The target is human hypoxanthine-guanine phosphoribosyltransferase.

Target sequence: ATRSPGVVISDDEPGYDLDLFCIPNHYAEDLERVFIPHGLIMDRTERLARDVMKEMGGHHIVALCVLKGGYKFFADLLDYIKALNRNSDRSIPMTVDFIRLKSYCNDQSTGDIKVIGGDDLSTLTGKNVLIVEDIIDTGKTMQTLLSLVRQYNPKMVKVASLLVKRTPRSVGYKPDFVGFEIPDKFVVGYALDYNEYFRDLNHVCVISETGKAKYKA

Starting minibinder sequence: GEALKRIAQEMKDLLQWAAANGVSSDDFKRALEIYEKLVDALDKGGDDEDVYFEAKALYKELSDKYLN

The two are predicted to dock like this:
Amino acid sequence: ATRSPGVVISDDEPGYDLDLFCIPNHYAEDLERVFIPHGLIMDRTERLARDVMKEMGGHHIVALCVLKGGYKFFADLLDYIKALNRNSDRSIPMTVDFIRLKSYCNDQSTGDIKVIGGDDLSTLTGKNVLIVEDIIDTGKTMQTLLSLVRQYNPKMVKVASLLVKRTPRSVGYKPDFVGFEIPDKFVVGYALDYNEYFRDLNHVCVISETGKAKYKA
Amino acid sequence: GEALKRIAQEMKDLLQWAAANGVSSDDFKRALEIYEKLVDALDKGGDDEDVYFEAKALYKELSDKYLN
């Protein structure tokens, strides 16, 4: 089992001064600190790719991208996996698919999840399915998705998430491959946007109250 | 409507081809971003002329670069 919490960032981690990093000038007042520098994200992602291939290699992998602005992590993880695959004696096919998850919000039933997009889920049968997320907060949506995917009898299903948030709202779900376990803070940058802003920020940063208000929808 | 659905499927097919055959990291990310916008537009009612033309332009650019 590889249920590592990843790199654990403590609740009292102060982060790094913005002035030490390349930050777009237009965000100067919108961010408090750099929380996870881009170089650390990339090194950790490369290690995650090795862990994925160790556990899931040797059989057809379907990488399932959960869309909500997390495509950078998906793309970077895939690049490292592809490099490992090309250099392996046991190169295997890998395919990708893309889904979006939507909550119903105007009925008496709470917690219903709709999967939008993607190929027919029956294409997952017999495959090594890797679900890729940018951040897991409560874990409830992922538990629902896993339950749905398992109905189609994949050979295995594993979840990789760049970030897992420590929050009292957690249902206790832990992904199979975790980049970083972080405090319950509002973070932006890299794979994490806020109302489509911060897509040109390479580091994971803590947003300031000014930034929250400025870019609030 | 139907035009937006068609370009979304074309972009998805391109992304699946690119994952299997390789493109630059930047081009893959650009295609993913546009595909996400297309899916969002379809979810919101299916008509977004700006997203449609942006997607058509990118699809042509990437098809010319990698599929010719």
């Amino acid at each position: 089992a590889t249920r590592s919490p990843g790199v654990v960032i403590s609740d009292d981690e102060p982060g790094y001064d913005l002035d030490l990093f390349c930050i777009p000038n237009h965000y100067a007042e919108d961010l408090e600190r750099v929380f996870i520098p881009h170089g650390l994200i990339m090194d950790r992602t490369e290690r995650l790719a090795r862990d994925v291939m160790k556990e899931m290699g040797g059989h057809h992998i379907v990488a399932l991208c959960v869309l909500k602005g997390g495509y950078k992590f998906f793309a970077d993880l895939l690049d490292y996996i592809k490099a490992l695959n090309r250099n392996s004696d046991r190169s295997i096919p890998m395919t990708v698919d893309f889904i979006r998850l939507k909550s119903y919000c105007n009925d008496q039933s709470t917690g219903d999840i709709k999967v939008i997009g993607g190929d027919d889920l029956s294409t997952l049968t017999g495959k090594n399915v890797l679900i890729v997320e940018d951040i897991i907060d409560t874990g409830k949506t992922m538990q629902t998705l896993l339950s749905l995917v398992r109905q189609y009898n994949p050979k295995m299903v594993k979840v990789a998430s760049l970030l897992v948030k420590r929050t009292p709202r957690s249902v206790g779900y832990k992904p199979d491959f975790v980049g970083f376990e972080i405090p319950d803070k509002f973070v932006v940058g890299y794979a994490l946007d806020y109302n489509e802003y911060f897509r040109d920020l390479n580091h994971v940063c803590v947003i300031s109250e000014t930034g929250k208000a400025k870019y609030k929808a | 409507g139907e035009a937006l659905k068609r370009i979304a499927q074309e972009m998805k097919d391109l992304l699946q081809w690119a994952a299997a055959n390789g493109v630059s990291s930047d081009d893959f990310k650009r295609a993913l971003e546009i595909y996400e916008k297309l899916v969002d537009a379809l979810d919101k009612g299916g008509d977004d002329e700006d997203v449609y033309f942006e997607a058509k332009a990118l699809y042509k650019e990437l098809s010319d670069k990698y599929l010719n």

All structures and changes in binding described here are computed predictions, and none has been checked by experiment.

## Mutant 1: positions 12, 33 and 35

Swapping the binder's Lys12 to Gln, Glu33 to Ser and Tyr35 to Ile gives a far lower predicted affinity. In the starting design, Lys12 forms salt bridges with target Asp97 and Asp119, Glu33 pairs with target Arg199, and Tyr35 lies against target Leu67 and Phe98. The mutant cannot be placed reliably on the target, so its contacts are unknown. Losing charge pairs and an aromatic ring together is a plausible cause. The starting sequence remains the working design.

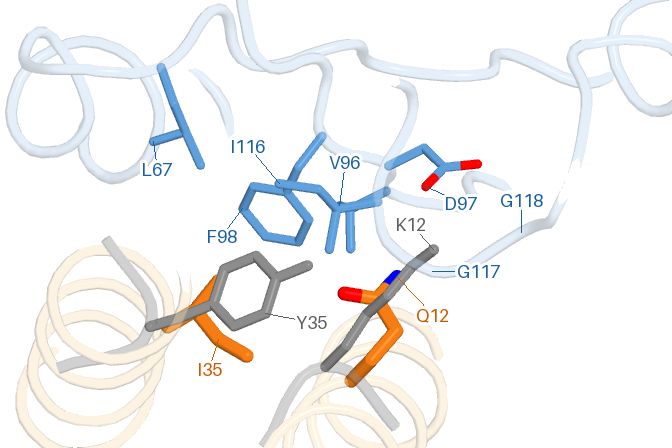
Lys12 to Gln and Tyr35 to Ile near target Leu67, Asp97 and Phe98, with old side chains gray, new ones orange and target residues blue. Each close-up shows one of several predicted models, with close polar atoms joined by dashes; the text goes by what most predictions agree on, which may be fewer bonds.

## Mutant 2: position 22

With Gly22 to Pro, the design is predicted to bind far better. Neither residue holds a contact with the target from this loop between the first two helices, but the backbone of neighboring Asn21 gains a hydrogen bond to target Lys82. Proline restricts a backbone that glycine leaves flexible, so it may hold the loop in a shape suited to binding. This mutant becomes the working design.

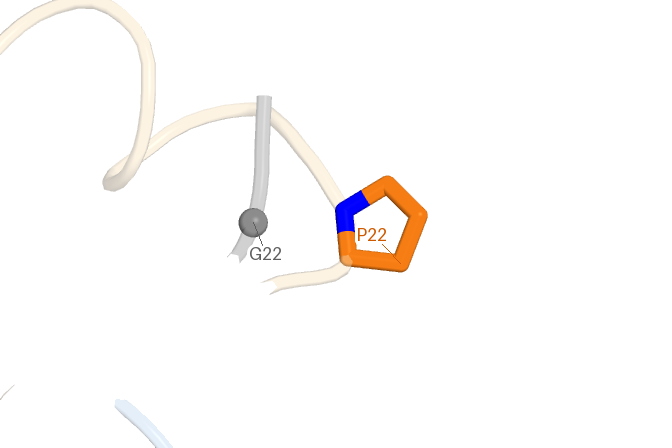
Gly22 to Pro, with no target residue near enough to draw.

## Mutant 3: positions 19 and 28

Ala19 to Lys and Phe28 to Ile come out far behind in the prediction and are dropped. Ala19 rests against target Val96, and Phe28 against target Ala75 and Leu78. No dependable bound structure emerges for the mutant. A long, charged lysine may fit this nonpolar surface poorly, and isoleucine may cover less of it than a ring does.

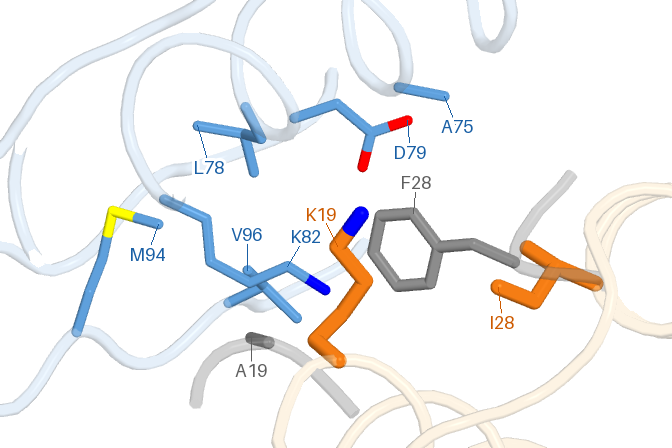
Ala19 to Lys and Phe28 to Ile beside target Ala75, Leu78 and Val96.

## Mutant 4: positions 15, 19 and 23

Leu15 to Met, Ala19 to Met and Val23 to Gln sharply decrease predicted affinity, and none is kept. Met15 still meets target Phe98, but the binder shifts: position 19 leaves target Val96 for Tyr71, Phe74, Ala75 and Phe98. The backbones of binder Ala18 and Asn21 lose their bonds to target Lys82. Together with mutant 3, this suggests little room at position 19, although neither isolates it.

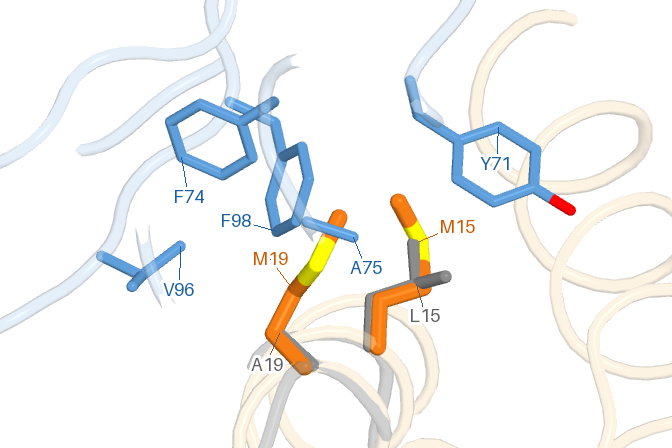
Ala19 to Met and Leu15 to Met near target Tyr71, Val96 and Phe98, with the old binder overlaid on the new pose.

## Mutant 5: positions 28 and 29

The mutant carrying Phe28 to Tyr and Lys29 to Val is expected to be a stronger binder. Tyr28 keeps the contacts with target Ala75 and Leu78 and adds Phe74. Position 29 gives up a salt bridge to target Asp76 and settles against target Tyr71 and Lys72. A closer fit along this target helix may outweigh the lost charge pair, though neither swap can be credited alone. Both enter the working design.

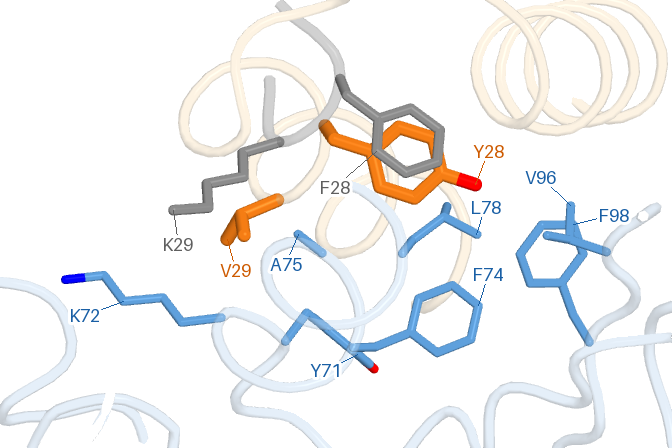
Phe28 to Tyr and Lys29 to Val with target Tyr71, Lys72, Phe74, Ala75 and Leu78.

## Mutant 6: position 20

Ala20 to Asn leaves predicted affinity essentially unchanged. Alanine only grazes target Lys82, whereas asparagine reaches target Pro93 and hydrogen bonds to the backbone of target Met94. Losses elsewhere, including the bond from binder Gln16 to target Asp119, may offset the gain. The working design stays as it is.

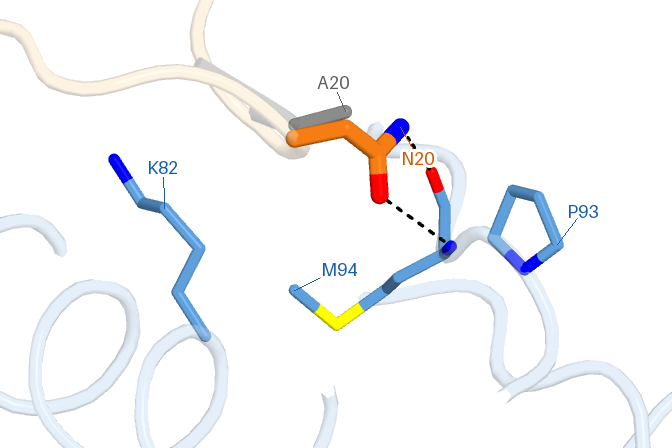
Ala20 to Asn near target Lys82, Pro93 and Met94.

## Mutant 7: position 4

Leu4 to Ile comes out level in the prediction and is not adopted. Neither side chain makes lasting contact with the target. Some contacts change elsewhere, but exchanging similar nonpolar residues outside the interface would be expected to matter little.

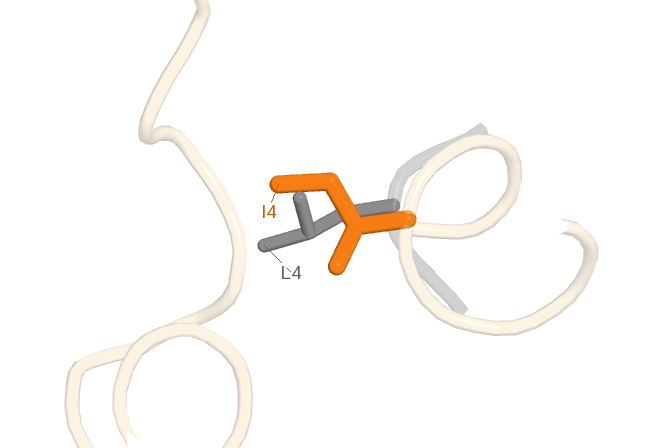
Leu4 to Ile, with no target residue within drawing range.

## Mutant 8: positions 23 and 28

After Val23 to Tyr and Tyr28 to Trp, the design is predicted to bind about equally well. Position 23 still only brushes target Asp79 and Lys82, and Trp28 covers target Phe74, Ala75 and Leu78 as tyrosine does. The patch seems to accept a larger ring without rewarding it. Neither swap is retained.

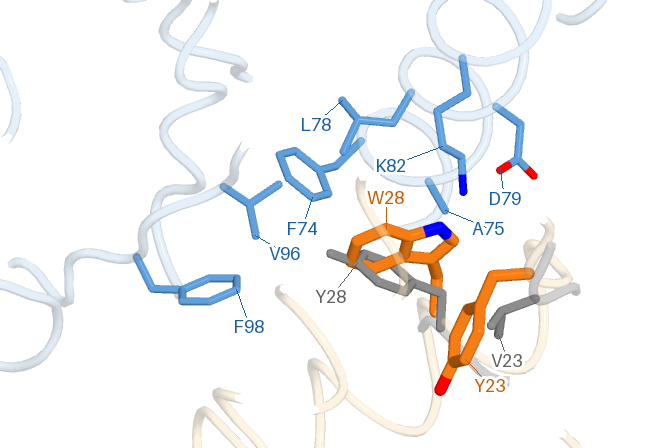
Tyr28 to Trp and Val23 to Tyr beside target Phe74, Ala75, Leu78, Asp79 and Lys82.

## Mutant 9: position 16

Predicted affinity holds steady with Gln16 to Ile. Glutamine hydrogen bonds to target Asp119 and the backbone of target Val96, while isoleucine only skims target Val96 and Phe98. Those bonds may be worth little overall, since a polar group must give up water to form them. Gln16 stays.

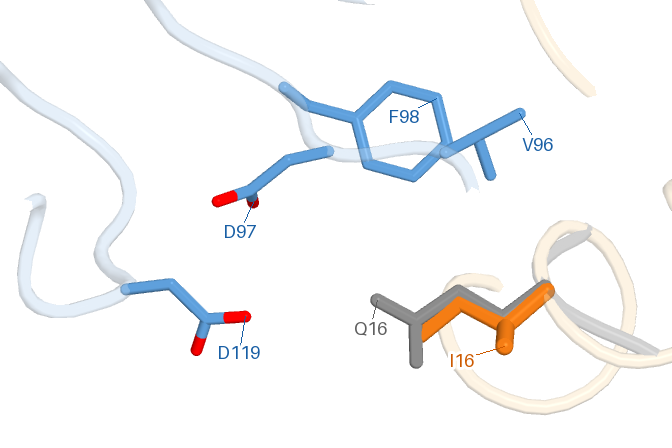
Gln16 to Ile near target Val96, Phe98 and Asp119.

## Mutant 10: positions 25 and 36

Ser25 to Lys with Glu36 to Ala makes no clear difference to predicted affinity. Lys25 replaces a hydrogen bond to target Asp76 with salt bridges to target Asp76 and Asp79. Ala36 loses glutamate's polar links to target Gly69, Tyr71 and Arg100, and the binder changes position. The gains and losses may cancel, and the pair is set aside.

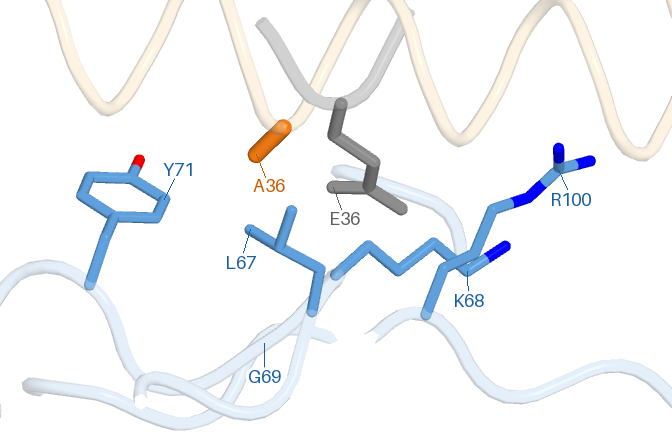
Glu36 to Ala with target Leu67, Gly69, Tyr71 and Arg100.

## Mutant 11: positions 16 and 25

With Gln16 to Met and Ser25 to His, predicted affinity is lower, so both are discarded. Met16 touches target Val96 without glutamine's hydrogen bonds, although mutant 9 tolerates that loss. His25 keeps the bond to target Asp76 and leans on target Ala75, while binder Tyr28 loses contact with target Phe74 and Ala75. Disturbing that ring may account for the decline.

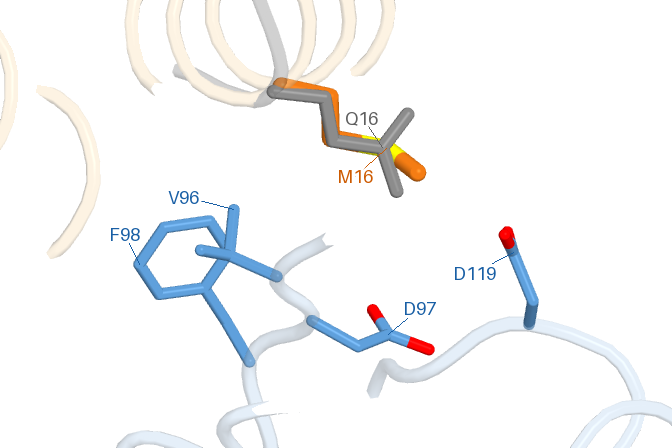
Gln16 to Met beside target Val96, Asp97 and Asp119.

## Mutant 12: positions 20, 25 and 53

Ala20 to Asn, Ser25 to Pro and Phe53 to Asn come out slightly ahead in the prediction. Asn20 again meets target Pro93 and the Met94 backbone. Pro25 trades the hydrogen bond to target Asp76 for contact with target Ala75 and Asp79, and position 53 stays off the interface. Proline often suits the start of a helix and may help here, as Asn20 alone was neutral, but its effect is not isolated. All three swaps join the working design.

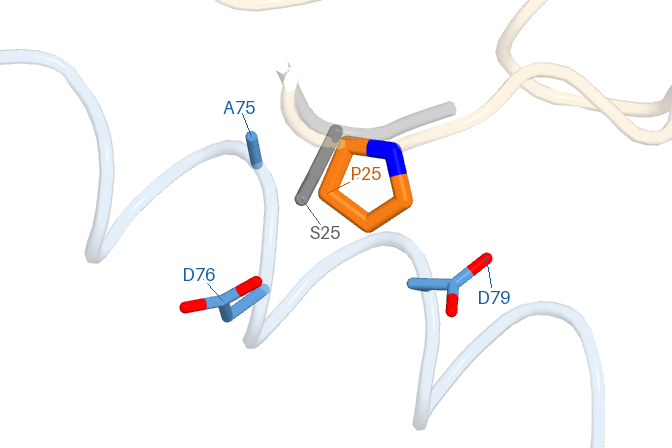
Ser25 to Pro near target Ala75, Asp76 and Asp79.

## Mutant 13: positions 25 and 28

Pro25 to Lys and Tyr28 to Phe are expected to make a weaker binder. Lys25 gains a salt bridge to target Asp76 but leaves target Ala75 and Asp79, while Phe28 touches the same residues as tyrosine. The cost may lie in losing proline's rigidity, tyrosine's hydroxyl or both. The working design keeps Pro25 and Tyr28.

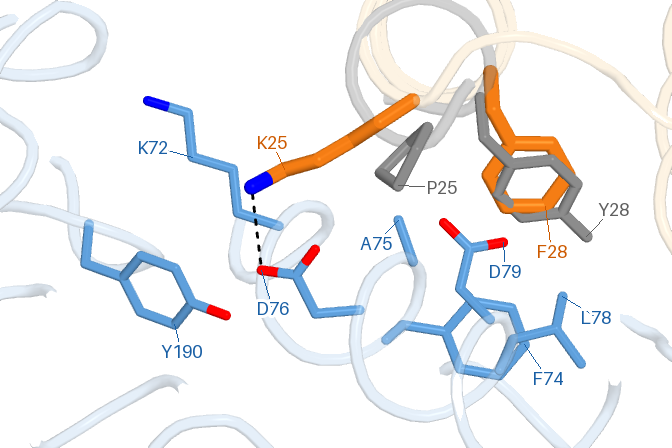
Tyr28 to Phe and Pro25 to Lys with target Lys72, Phe74, Ala75, Asp76 and Leu78.

## Mutant 14: positions 18 and 39

Predicted affinity decreases with Ala18 to Trp and Val39 to Gln, and neither goes forward. Position 18 bonds to target Lys82 through its backbone either way, so the large ring adds no contact. Val39 fits against target Arg100, Ile116 and Gly117, whereas Gln39 makes only glancing contact with target Leu67 and Arg100. Losing that compact nonpolar fit is a plausible cause, though Trp18 may contribute.

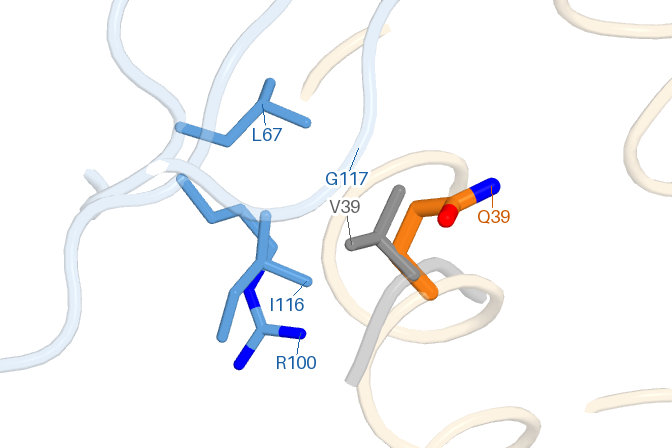
Val39 to Gln beside target Leu67, Arg100, Ile116 and Gly117.

## Mutant 15: position 33

The Glu33 to Tyr mutant is predicted to bind much as the working design does. Both side chains touch target Tyr71 and Arg199. Tyrosine also reaches target Gly69 and Gly70, hydrogen bonding to the Gly70 backbone and to Arg199. The contacts do not explain why this brings no benefit, and Glu33 remains.

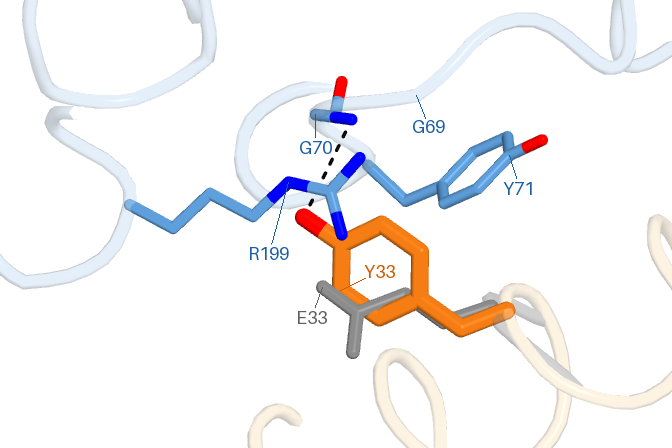
Glu33 to Tyr near target Gly69, Gly70, Tyr71 and Arg199.

## Mutant 16: positions 17, 20 and 28

Combining Trp17 to Tyr, Asn20 to Leu and Tyr28 to Phe yields a mutant predicted to bind far worse. Leu20 lacks asparagine's bond to the target Met94 backbone, and the binder shifts, taking ring 28 from target Phe74, Ala75 and Leu78 to Phe98. Position 17 has no stable target contact, so any effect there is probably indirect. The swaps are rejected together.

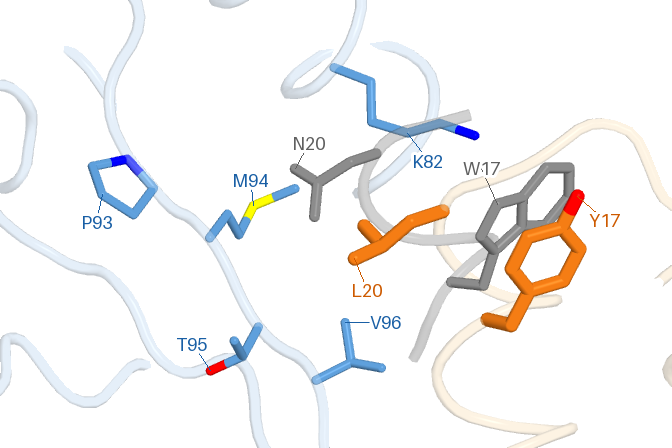
Asn20 to Leu and Trp17 to Tyr with target Lys82, Pro93, Met94 and Val96.

## Mutant 17: position 40

Asp40 to Gly hardly moves predicted affinity. Target Arg100 loses its salt bridges to both binder Asp40 and binder Glu36, while binder Asp26 gains one with target Lys72. The pairing with Arg100 may be modest in value or readily compensated. Asp40 is kept.

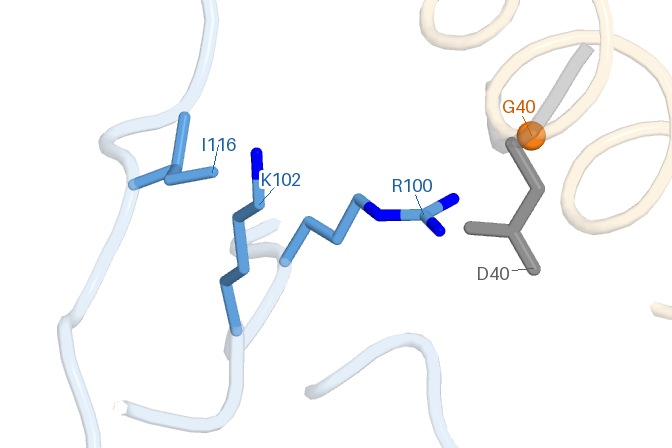
Asp40 to Gly beside target Arg100, Lys102 and Ile116.

## Mutant 18: positions 16 and 35

Gln16 to Met and Tyr35 to Trp fall behind in the prediction and are left out. Met16 touches target Val96 but forfeits hydrogen bonds to the backbone of target Met94 and Val96. Trp35 still meets target Leu67 and Phe98, yet binder Leu32 loses target Cys65 and binder Glu36 loses target Leu67. The bigger ring may displace its neighbors, though Met16, shared with mutant 11, could also be responsible.

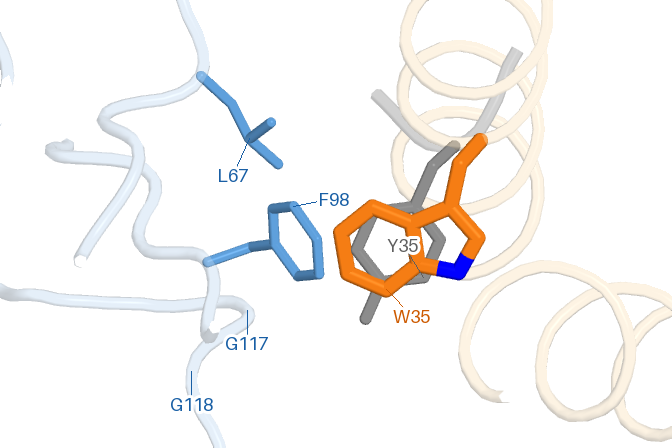
Tyr35 to Trp near target Leu67, Phe98, Gly117 and Gly118.

## Mutant 19: positions 18, 24 and 29

Predicted affinity is far lower with Ala18 to Gly, Ser24 to Asp and Val29 to Glu. Gly18 loses the backbone bond to target Lys82, Glu29 retains target Tyr71 but not Lys72, and position 24 stays out of contact. Glycine may loosen the first helix, and the added negative charges may be unwelcome near target Asp76 and Asp79. The working design is unchanged.

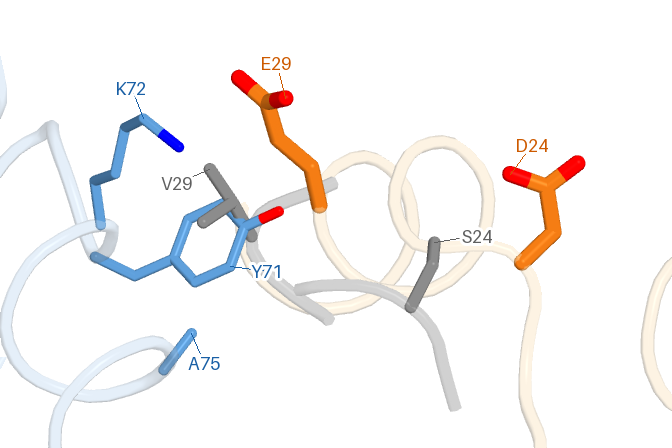
Val29 to Glu and Ser24 to Asp with target Tyr71, Lys72 and Ala75.

## What the predictions favor

The best design is mutant 12, with a predicted affinity far above that of the start. It carries Ala20 to Asn, Gly22 to Pro, Ser25 to Pro, Phe28 to Tyr, Lys29 to Val and Phe53 to Asn.

Final sequence: GEALKRIAQEMKDLLQWAANNPVSPDDYVRALEIYEKLVDALDKGGDDEDVYNEAKALYKELSDKYLN

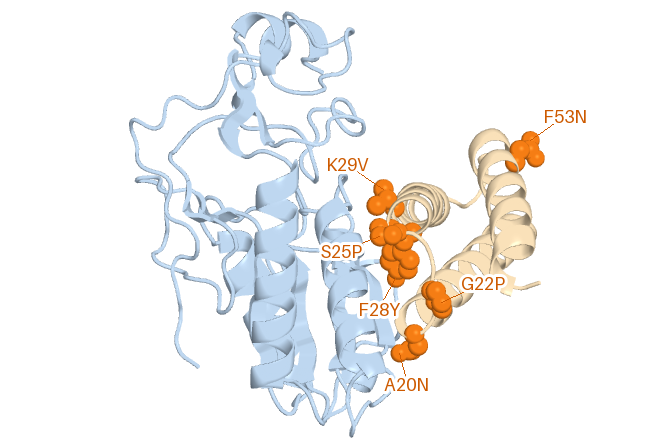
The final complex, with the target pale blue, the binder pale orange and side chains that differ from the start shown as orange spheres.

The predictions favor a closely fitted, largely nonpolar center. Binder Leu15, Leu32 and Tyr35 gather around target Phe98, and a small Ala19 faces target Val96. An aromatic ring at binder position 28, tyrosine or possibly tryptophan, covers target Phe74, Ala75 and Leu78. Compact valines suit binder positions 29 and 39, against target Tyr71 and Ile116 respectively.

Backbone shape appears to matter as well. Binder Pro22 gives the only large predicted gain traced to a single swap, without itself holding a target contact. Nearby, the backbones of binder Ala18 and Asn21 bond to target Lys82, and binder Asn20 to target Met94.

At the edges, charges are complementary: binder Lys12 faces target Asp97 and Asp119, while binder Glu36, Asp40 and Asp43 face the target's basic patch of Arg100, Lys102 and Lys114. Single swaps that add or remove polar bonds at binder positions 16, 20, 33 and 40 change predicted affinity little.

The warnings come from combined swaps and are less certain. In the binder, the predictions disfavor long side chains at 19, methionine at 16, a return to phenylalanine at 28, glutamine at 39, glycine at 18 together with acids at 24 and 29, and losing Lys12, Glu33 and Tyr35 at once.